Q: What surface of the target does this nanobody cover?

A: It covers a patch of helices and loops on a nucleotidyl transferase of the AbiEii/AbiGii toxin family, where charged side chains lie alongside a phenylalanine and a methionine.

Q: Here is the target sequence: MTVRGQLLLMLQTVAEALGEDFRERLVFVGGCTTALFITDEVTLEDVRATDDVDLIVDLAGYGEWAQLREELRQRGFAESPEDNVICRMRLRDLKVDFMPDDAGILGFTSHWYAAGIETAVTHELTDTLRIKKLSPELFVATKLEAYLGRGAGDLFMSRDMEDILLIVDGRPEIVDEILAAEAEVHRFIAEQFTVLLQNGDFEYFLEGNVRGPAGRTDIVRDRFVAISRGAG

And here is the starting nanobody: EVQLVESGGGLVKPGGSLRLSCAASGFISSKDRSAWFRQAPGKEREFVSKINDGGREFYADSVKGRFTISRDNAKNSLYLQMNSLRAEDTAVYYCARLVEIDGIDVVIWGQGTLVTVSS

Backbone model:
């Protein structure tokens, strides 16, 4: 089974365990969803493995975290003494993080989580199984914010930057999608891509991570440049 | 507390080979991404090679075909086989690992091992 196939099975497993009610209220985020944005078949071979599934939850709809955890236990999710992350549960061997859109609970939040929930899109995992995921532009924005918060200056080691690169490489539509996004979103992404393009290590980052025939790195770089210029 | 210790550096003639090792001491909560970097005197740190979360290997163009990264998960060790060494490969070589500490990804660096390629 391919890495993409394993990731799809992970998403299906979690989505089935959640049930219809939770699927309509939660938004799947994070690296496990990167493959859902890739439209170039060659790039799908480059998706990274993970055993983590991440979701954003709007606690205003469910009250407190303790109530949410009890409802999830009834659905087969469990806490493990091996985990030292407060939002993490396990479904069999899968690590599943339920991240409230509330900095008071996690000690942090993404500026983009609220917008991500409002703009979430439906994705059909199977003919009968639908989930919500971030819009492509909000996926990039949340990954950039995570990079800035935990990995700025470590381009080569960042999982967040690898996910951003995979989408810019494997989803040509992303350029127009970002340029057409709400002004605050596209401006944030454009500003951060400008900083990346000025980083002396960025060219090495592209060369070390982009695969394909001669000239592929130039194509990918041109997409970063197009996004960095904003509406141009 | 996790510490990374590199070994295997030394003096070698051009065209020679060295094998670098990086062993973790202490507890590691996440270990599925590892890398080698190098830094020559007076220059910026430079990416050499990495293994990503799925075990896929990446190489800087300057070392492609000459260097091979590998890991031994049972020994919690990372290796860099360096062949056909050149004077420009002279540098302190650092290993790096991405670990998860309390749900947060953190990069941990070793202290480095010196490789000198000289006639």

How are mutations judged?

A: Their effects are inferred from predicted complexes, so structures and outcomes alike are computed, not measured. Each design mutates the baseline, the best nanobody so far, and is compared with it. Numbering is sequential along each chain and follows no antibody scheme.

Q: What does asparagine in place of Asp53, in CDR2, do?

A: It brings a large predicted loss. Asp53 forms salt bridges with the target's Arg48 and Arg159. The mutant cannot be placed reliably, so its contacts are unknown, but asparagine is similar in size and uncharged, which suggests that the charge matters.

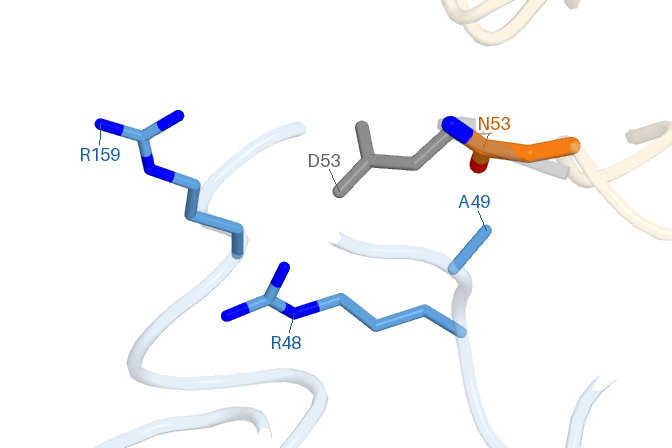
Asparagine in place of Asp53, with the old side chain gray, the new one orange, and target residues Arg48, Ala49 and Arg159 blue. Only one of the repeated predictions is pictured each time, with dashes for its possible hydrogen bonds; the text goes by what most predictions agree on, which may be fewer bonds.

Q: And leucine in place of Arg33, in CDR1?

A: This is predicted to improve binding and becomes the baseline. Arginine pairs with the target's Glu162 and hydrogen-bonds to its backbone at Met157 and Ser158, but also sits near its Arg48 and Arg159. Leucine simply rests against target Met157, while the binder's Asp53 and Arg56 gain contacts. Relief from charge repulsion probably outweighs the lost bonds.

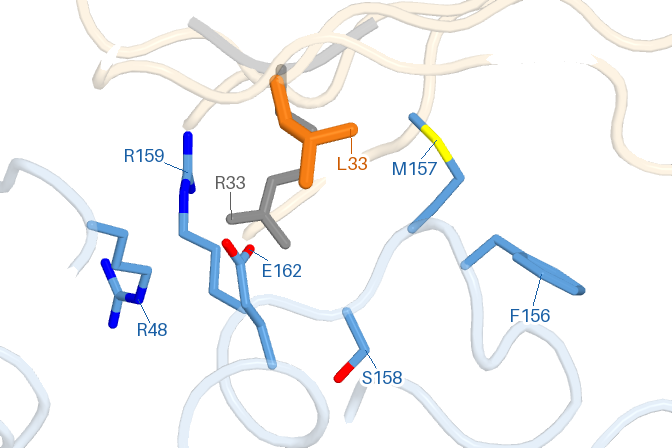
Leucine in place of Arg33, with target Arg48, Met157, Ser158, Arg159 and Glu162.

Q: What about isoleucine in place of Val99 with leucine in place of Ile104, both in CDR3?

A: The pair gives a predicted gain, and both are carried forward. Neither old residue touches the target consistently, nor does Ile99, and Leu104 only grazes target Arg150. The contacts do not explain the gain, and neither mutation can be credited alone.

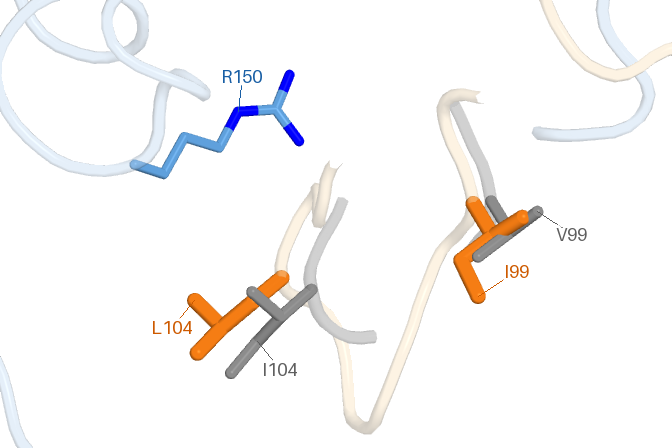
Isoleucine in place of Val99 and leucine in place of Ile104, with target Arg150.

Q: How does this baseline respond to arginine in place of Leu33?

A: The reversal is predicted to weaken binding, so leucine stays. Arginine recovers its bonds to the target's backbone and Glu162, but again lies beside target Arg159. The nanobody shifts, and its Phe37 loses contact with target Met157. An uncharged side chain again seems better suited here.

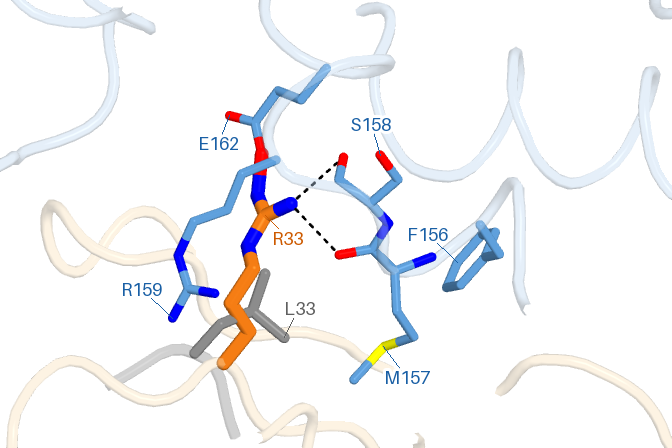
Arginine in place of Leu33, with target Phe156, Met157, Ser158, Arg159 and Glu162.

Q: What happens in CDR2 with lysine in place of Arg56 and glycine in place of Phe58?

A: They are predicted to impair binding severely. Lysine keeps arginine's salt bridge to target Asp46 and its hydrogen bond to the backbone of target Asn209. Phe58 lies against that asparagine, whereas glycine only brushes target Gly208. Losing the ring is a plausible cause, though this design cannot separate the two mutations.

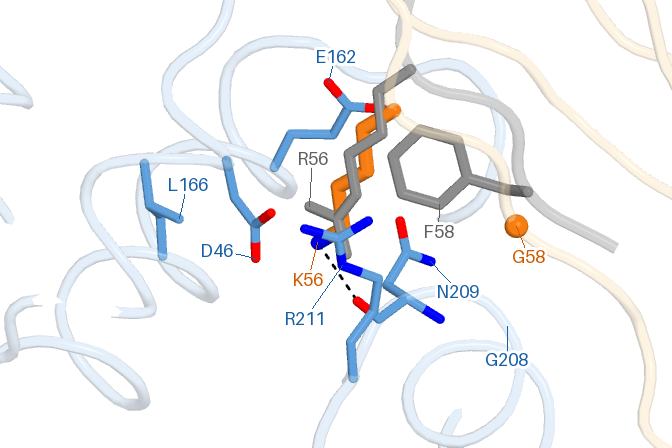
Lysine in place of Arg56 and glycine in place of Phe58, with target Asp46, Gly208, Asn209 and Arg211.

Q: And glutamine in place of Arg56, with tyrosine in place of Asp102 in CDR3?

A: The predicted loss is large. In the baseline, Arg56 pairs with target Asp46, while Asp102 skims target Asn84 and Val85. Glutamine cannot form a salt bridge, which may contribute, but there is no dependable model of the new contacts.

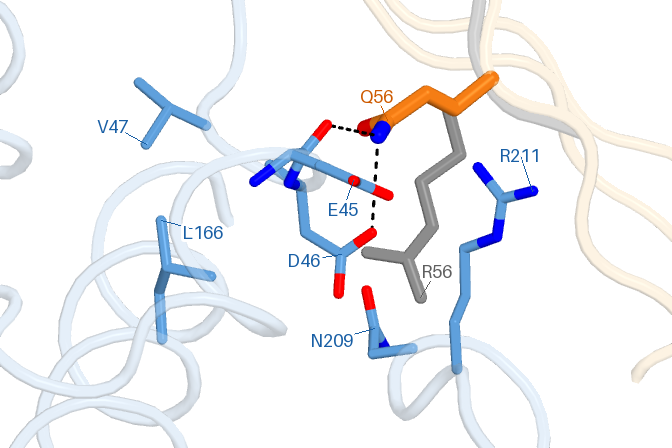
Glutamine in place of Arg56, with target Asp46, Asn209 and Arg211.

Q: What does tyrosine in place of Asp102 do alone?

A: It is predicted to be deleterious, though less so than the pair, suggesting that glutamine adds harm of its own. Tyrosine settles against target Asn84, which aspartate hardly reaches. That closer contact does not account for the loss.

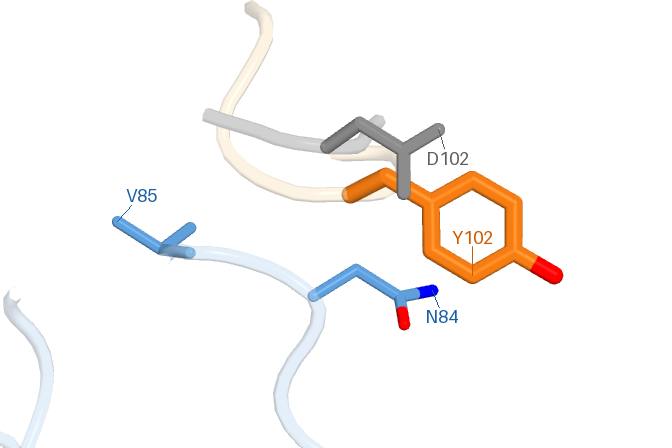
Tyrosine in place of Asp102, with target Asn84 and Val85.

Q: How about aspartate in place of Glu100, also in CDR3?

A: It is predicted to weaken binding greatly. Glutamate forms a salt bridge with target Arg88. Aspartate loses it while remaining near the target's negatively charged Asp52. One carbon shorter, it apparently keeps the repulsion without reaching its partner.

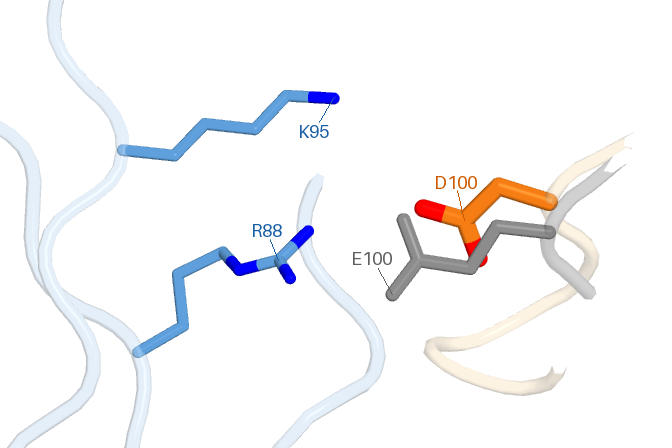
Aspartate in place of Glu100, with target Arg88 and Lys95.

Q: What follows from arginine in place of Asn52, in CDR2?

A: The result is a predicted loss. Asparagine hydrogen-bonds to target Glu162. Arginine makes a salt bridge there and also reaches target Asp46 and Arg48, but the binder's neighboring Asp53 loses both its salt bridges. The new contacts seem to displace more valuable ones.

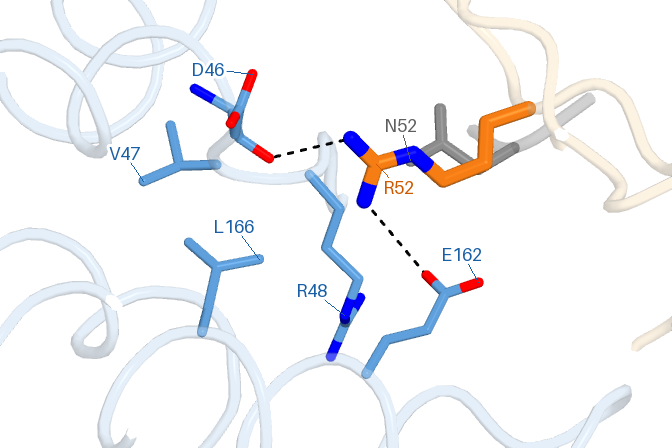
Arginine in place of Asn52, with target Asp46, Arg48 and Glu162.

Q: And glutamate in place of Asp105, in CDR3?

A: This is predicted to be neutral, so the baseline stands. Glutamate keeps the salt bridge to target Arg159 and adds one to target Arg150, but also approaches target Asp160. The added attraction and repulsion may cancel.

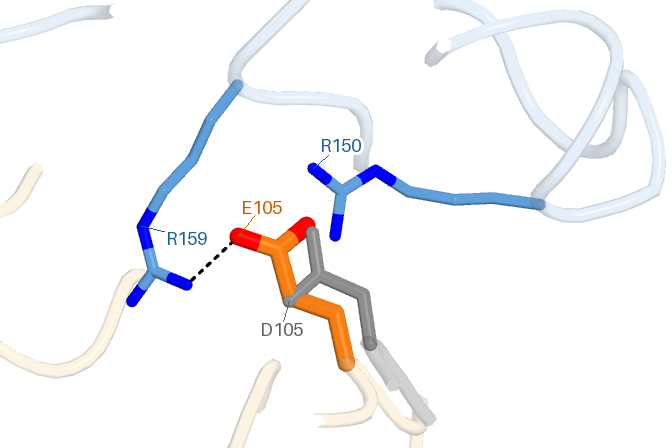
Glutamate in place of Asp105, with target Arg150 and Arg159.

Q: What about asparagine in place of Lys31 with isoleucine in place of Leu33, in CDR1?

A: Predicted binding is essentially unchanged, and neither is kept. Position 31 gives up a faint contact with target Asp51. Isoleucine touches the target's Ser158 and Arg159 as well as Met157, while the binder's Asp53 loses its bridge to that arginine. These changes may offset one another.

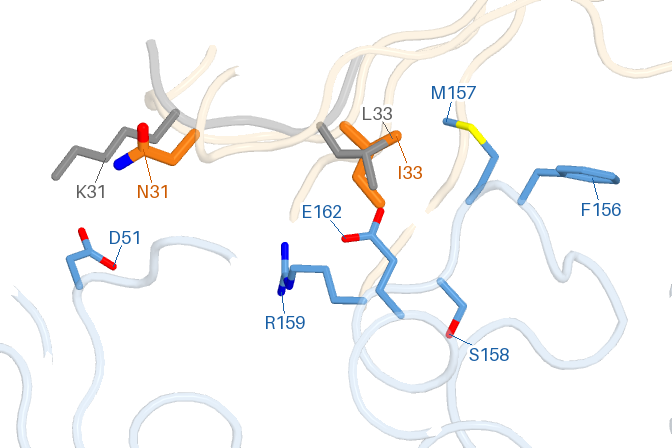
Asparagine in place of Lys31 and isoleucine in place of Leu33, with target Asp51, Met157, Ser158 and Arg159.

Q: What does isoleucine in place of Val107, in CDR3, do?

A: It is predicted to strengthen binding greatly, and this design becomes the baseline. Valine touches target Met157, and isoleucine's extra carbon extends the contact to target Ala152. Nearby, the binder's Asp105 trades its salt bridge for a backbone hydrogen bond with target Arg150 and contact with target Gly151. CDR3 appears to fit this stretch more snugly.

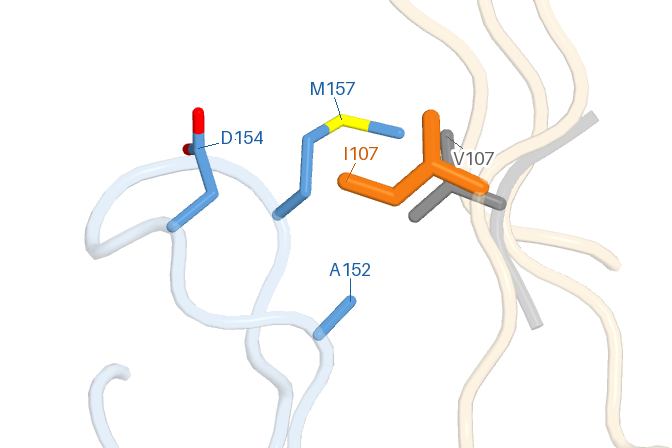
Isoleucine in place of Val107, with target Ala152, Asp154 and Met157.

Q: And histidine in place of Lys31 with methionine in place of Ile107?

A: Together they give a large predicted loss. In this baseline Lys31 forms a salt bridge with target Asp51, whereas histidine leans on target Ala49. Methionine retains target Met157 but misses Ala152, and the binder's Leu104 and Asp105 lose their hold on target Arg150 and Gly151. Either mutation, or both, could be responsible.

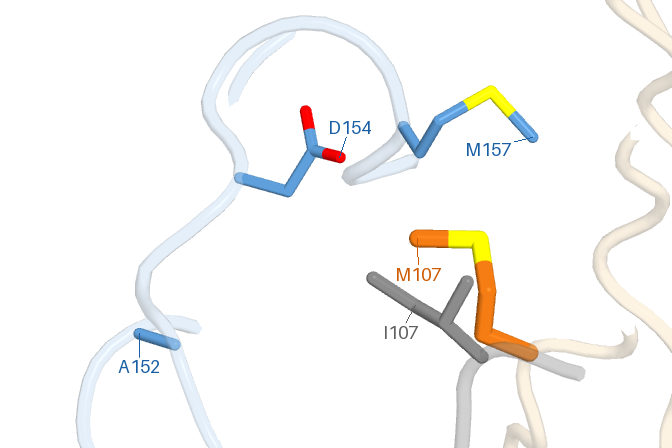
Methionine in place of Ile107, with target Ala152, Asp154 and Met157.

Q: How does glycine in place of Arg56 fare?

A: It is predicted to be strongly deleterious. The salt bridge to target Asp46 and the hydrogen bond to the backbone of target Asn209 disappear, leaving a glancing contact with target Arg211. The binder's Asp105 also loses its contacts with target Arg150 and Gly151. Arginine's reach and charge probably help anchor the nanobody.

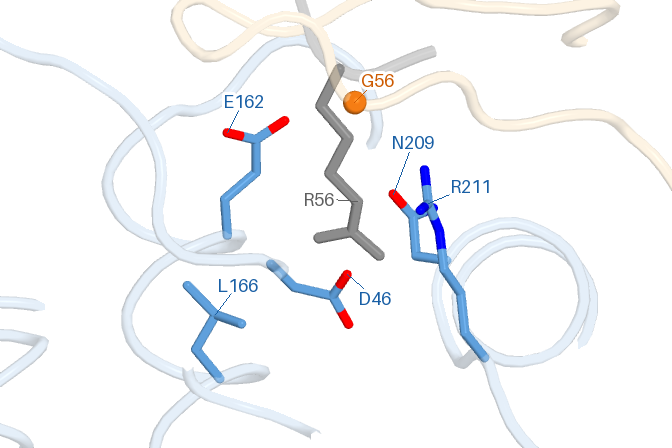
Glycine in place of Arg56, with target Asp46, Asn209 and Arg211.

Q: Which design is best overall?

A: It carries leucine in place of Arg33, isoleucine in place of Val99, leucine in place of Ile104 and isoleucine in place of Val107. Its predicted gain over the start is large, and its interface is modelled with confidence.

Its sequence is: EVQLVESGGGLVKPGGSLRLSCAASGFISSKDLSAWFRQAPGKEREFVSKINDGGREFYADSVKGRFTISRDNAKNSLYLQMNSLRAEDTAVYYCARLIEIDGLDVIIWGQGTLVTVSS

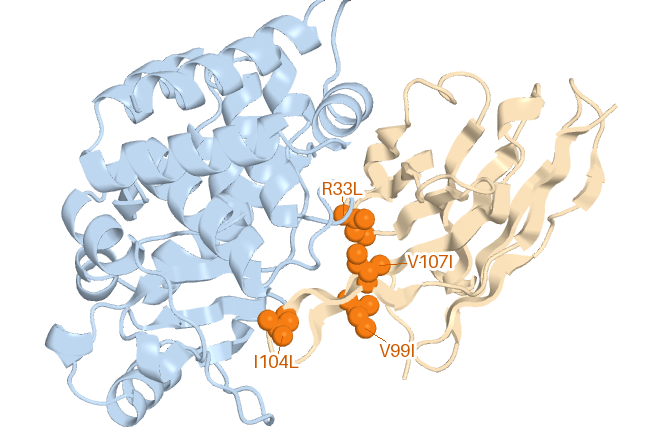
The final complex, with the target pale blue, the binder pale orange and the side chains that differ from the start as orange spheres.

Q: What does this target want from a binder?

A: The predictions favor a nonpolar cover for the target's Phe156 and Met157, supplied by the binder's Leu33, Ala35, Phe37, Phe47, Leu98 and Ile107. Position 33 suits an aliphatic side chain, and isoleucine at 107 has the shape to reach target Ala152 too.

Around that core, they favor complementary charges with enough reach: binder Asp53 for target Arg48 and Arg159, binder Arg56 for target Asp46, and glutamate over aspartate at 100, although its salt bridge is not among the final design's contacts. Keeping the binder's Lys31, Phe58, Ile99 and Leu104 is supported only by paired mutations.

They argue against arginine at binder positions 33 and 52, neutralizing Asp53, stripping the side chain from 56, and tyrosine at 102. Extra contacts alone do not ensure a predicted gain, particularly when they bring like charges together or cost a neighbor its salt bridges.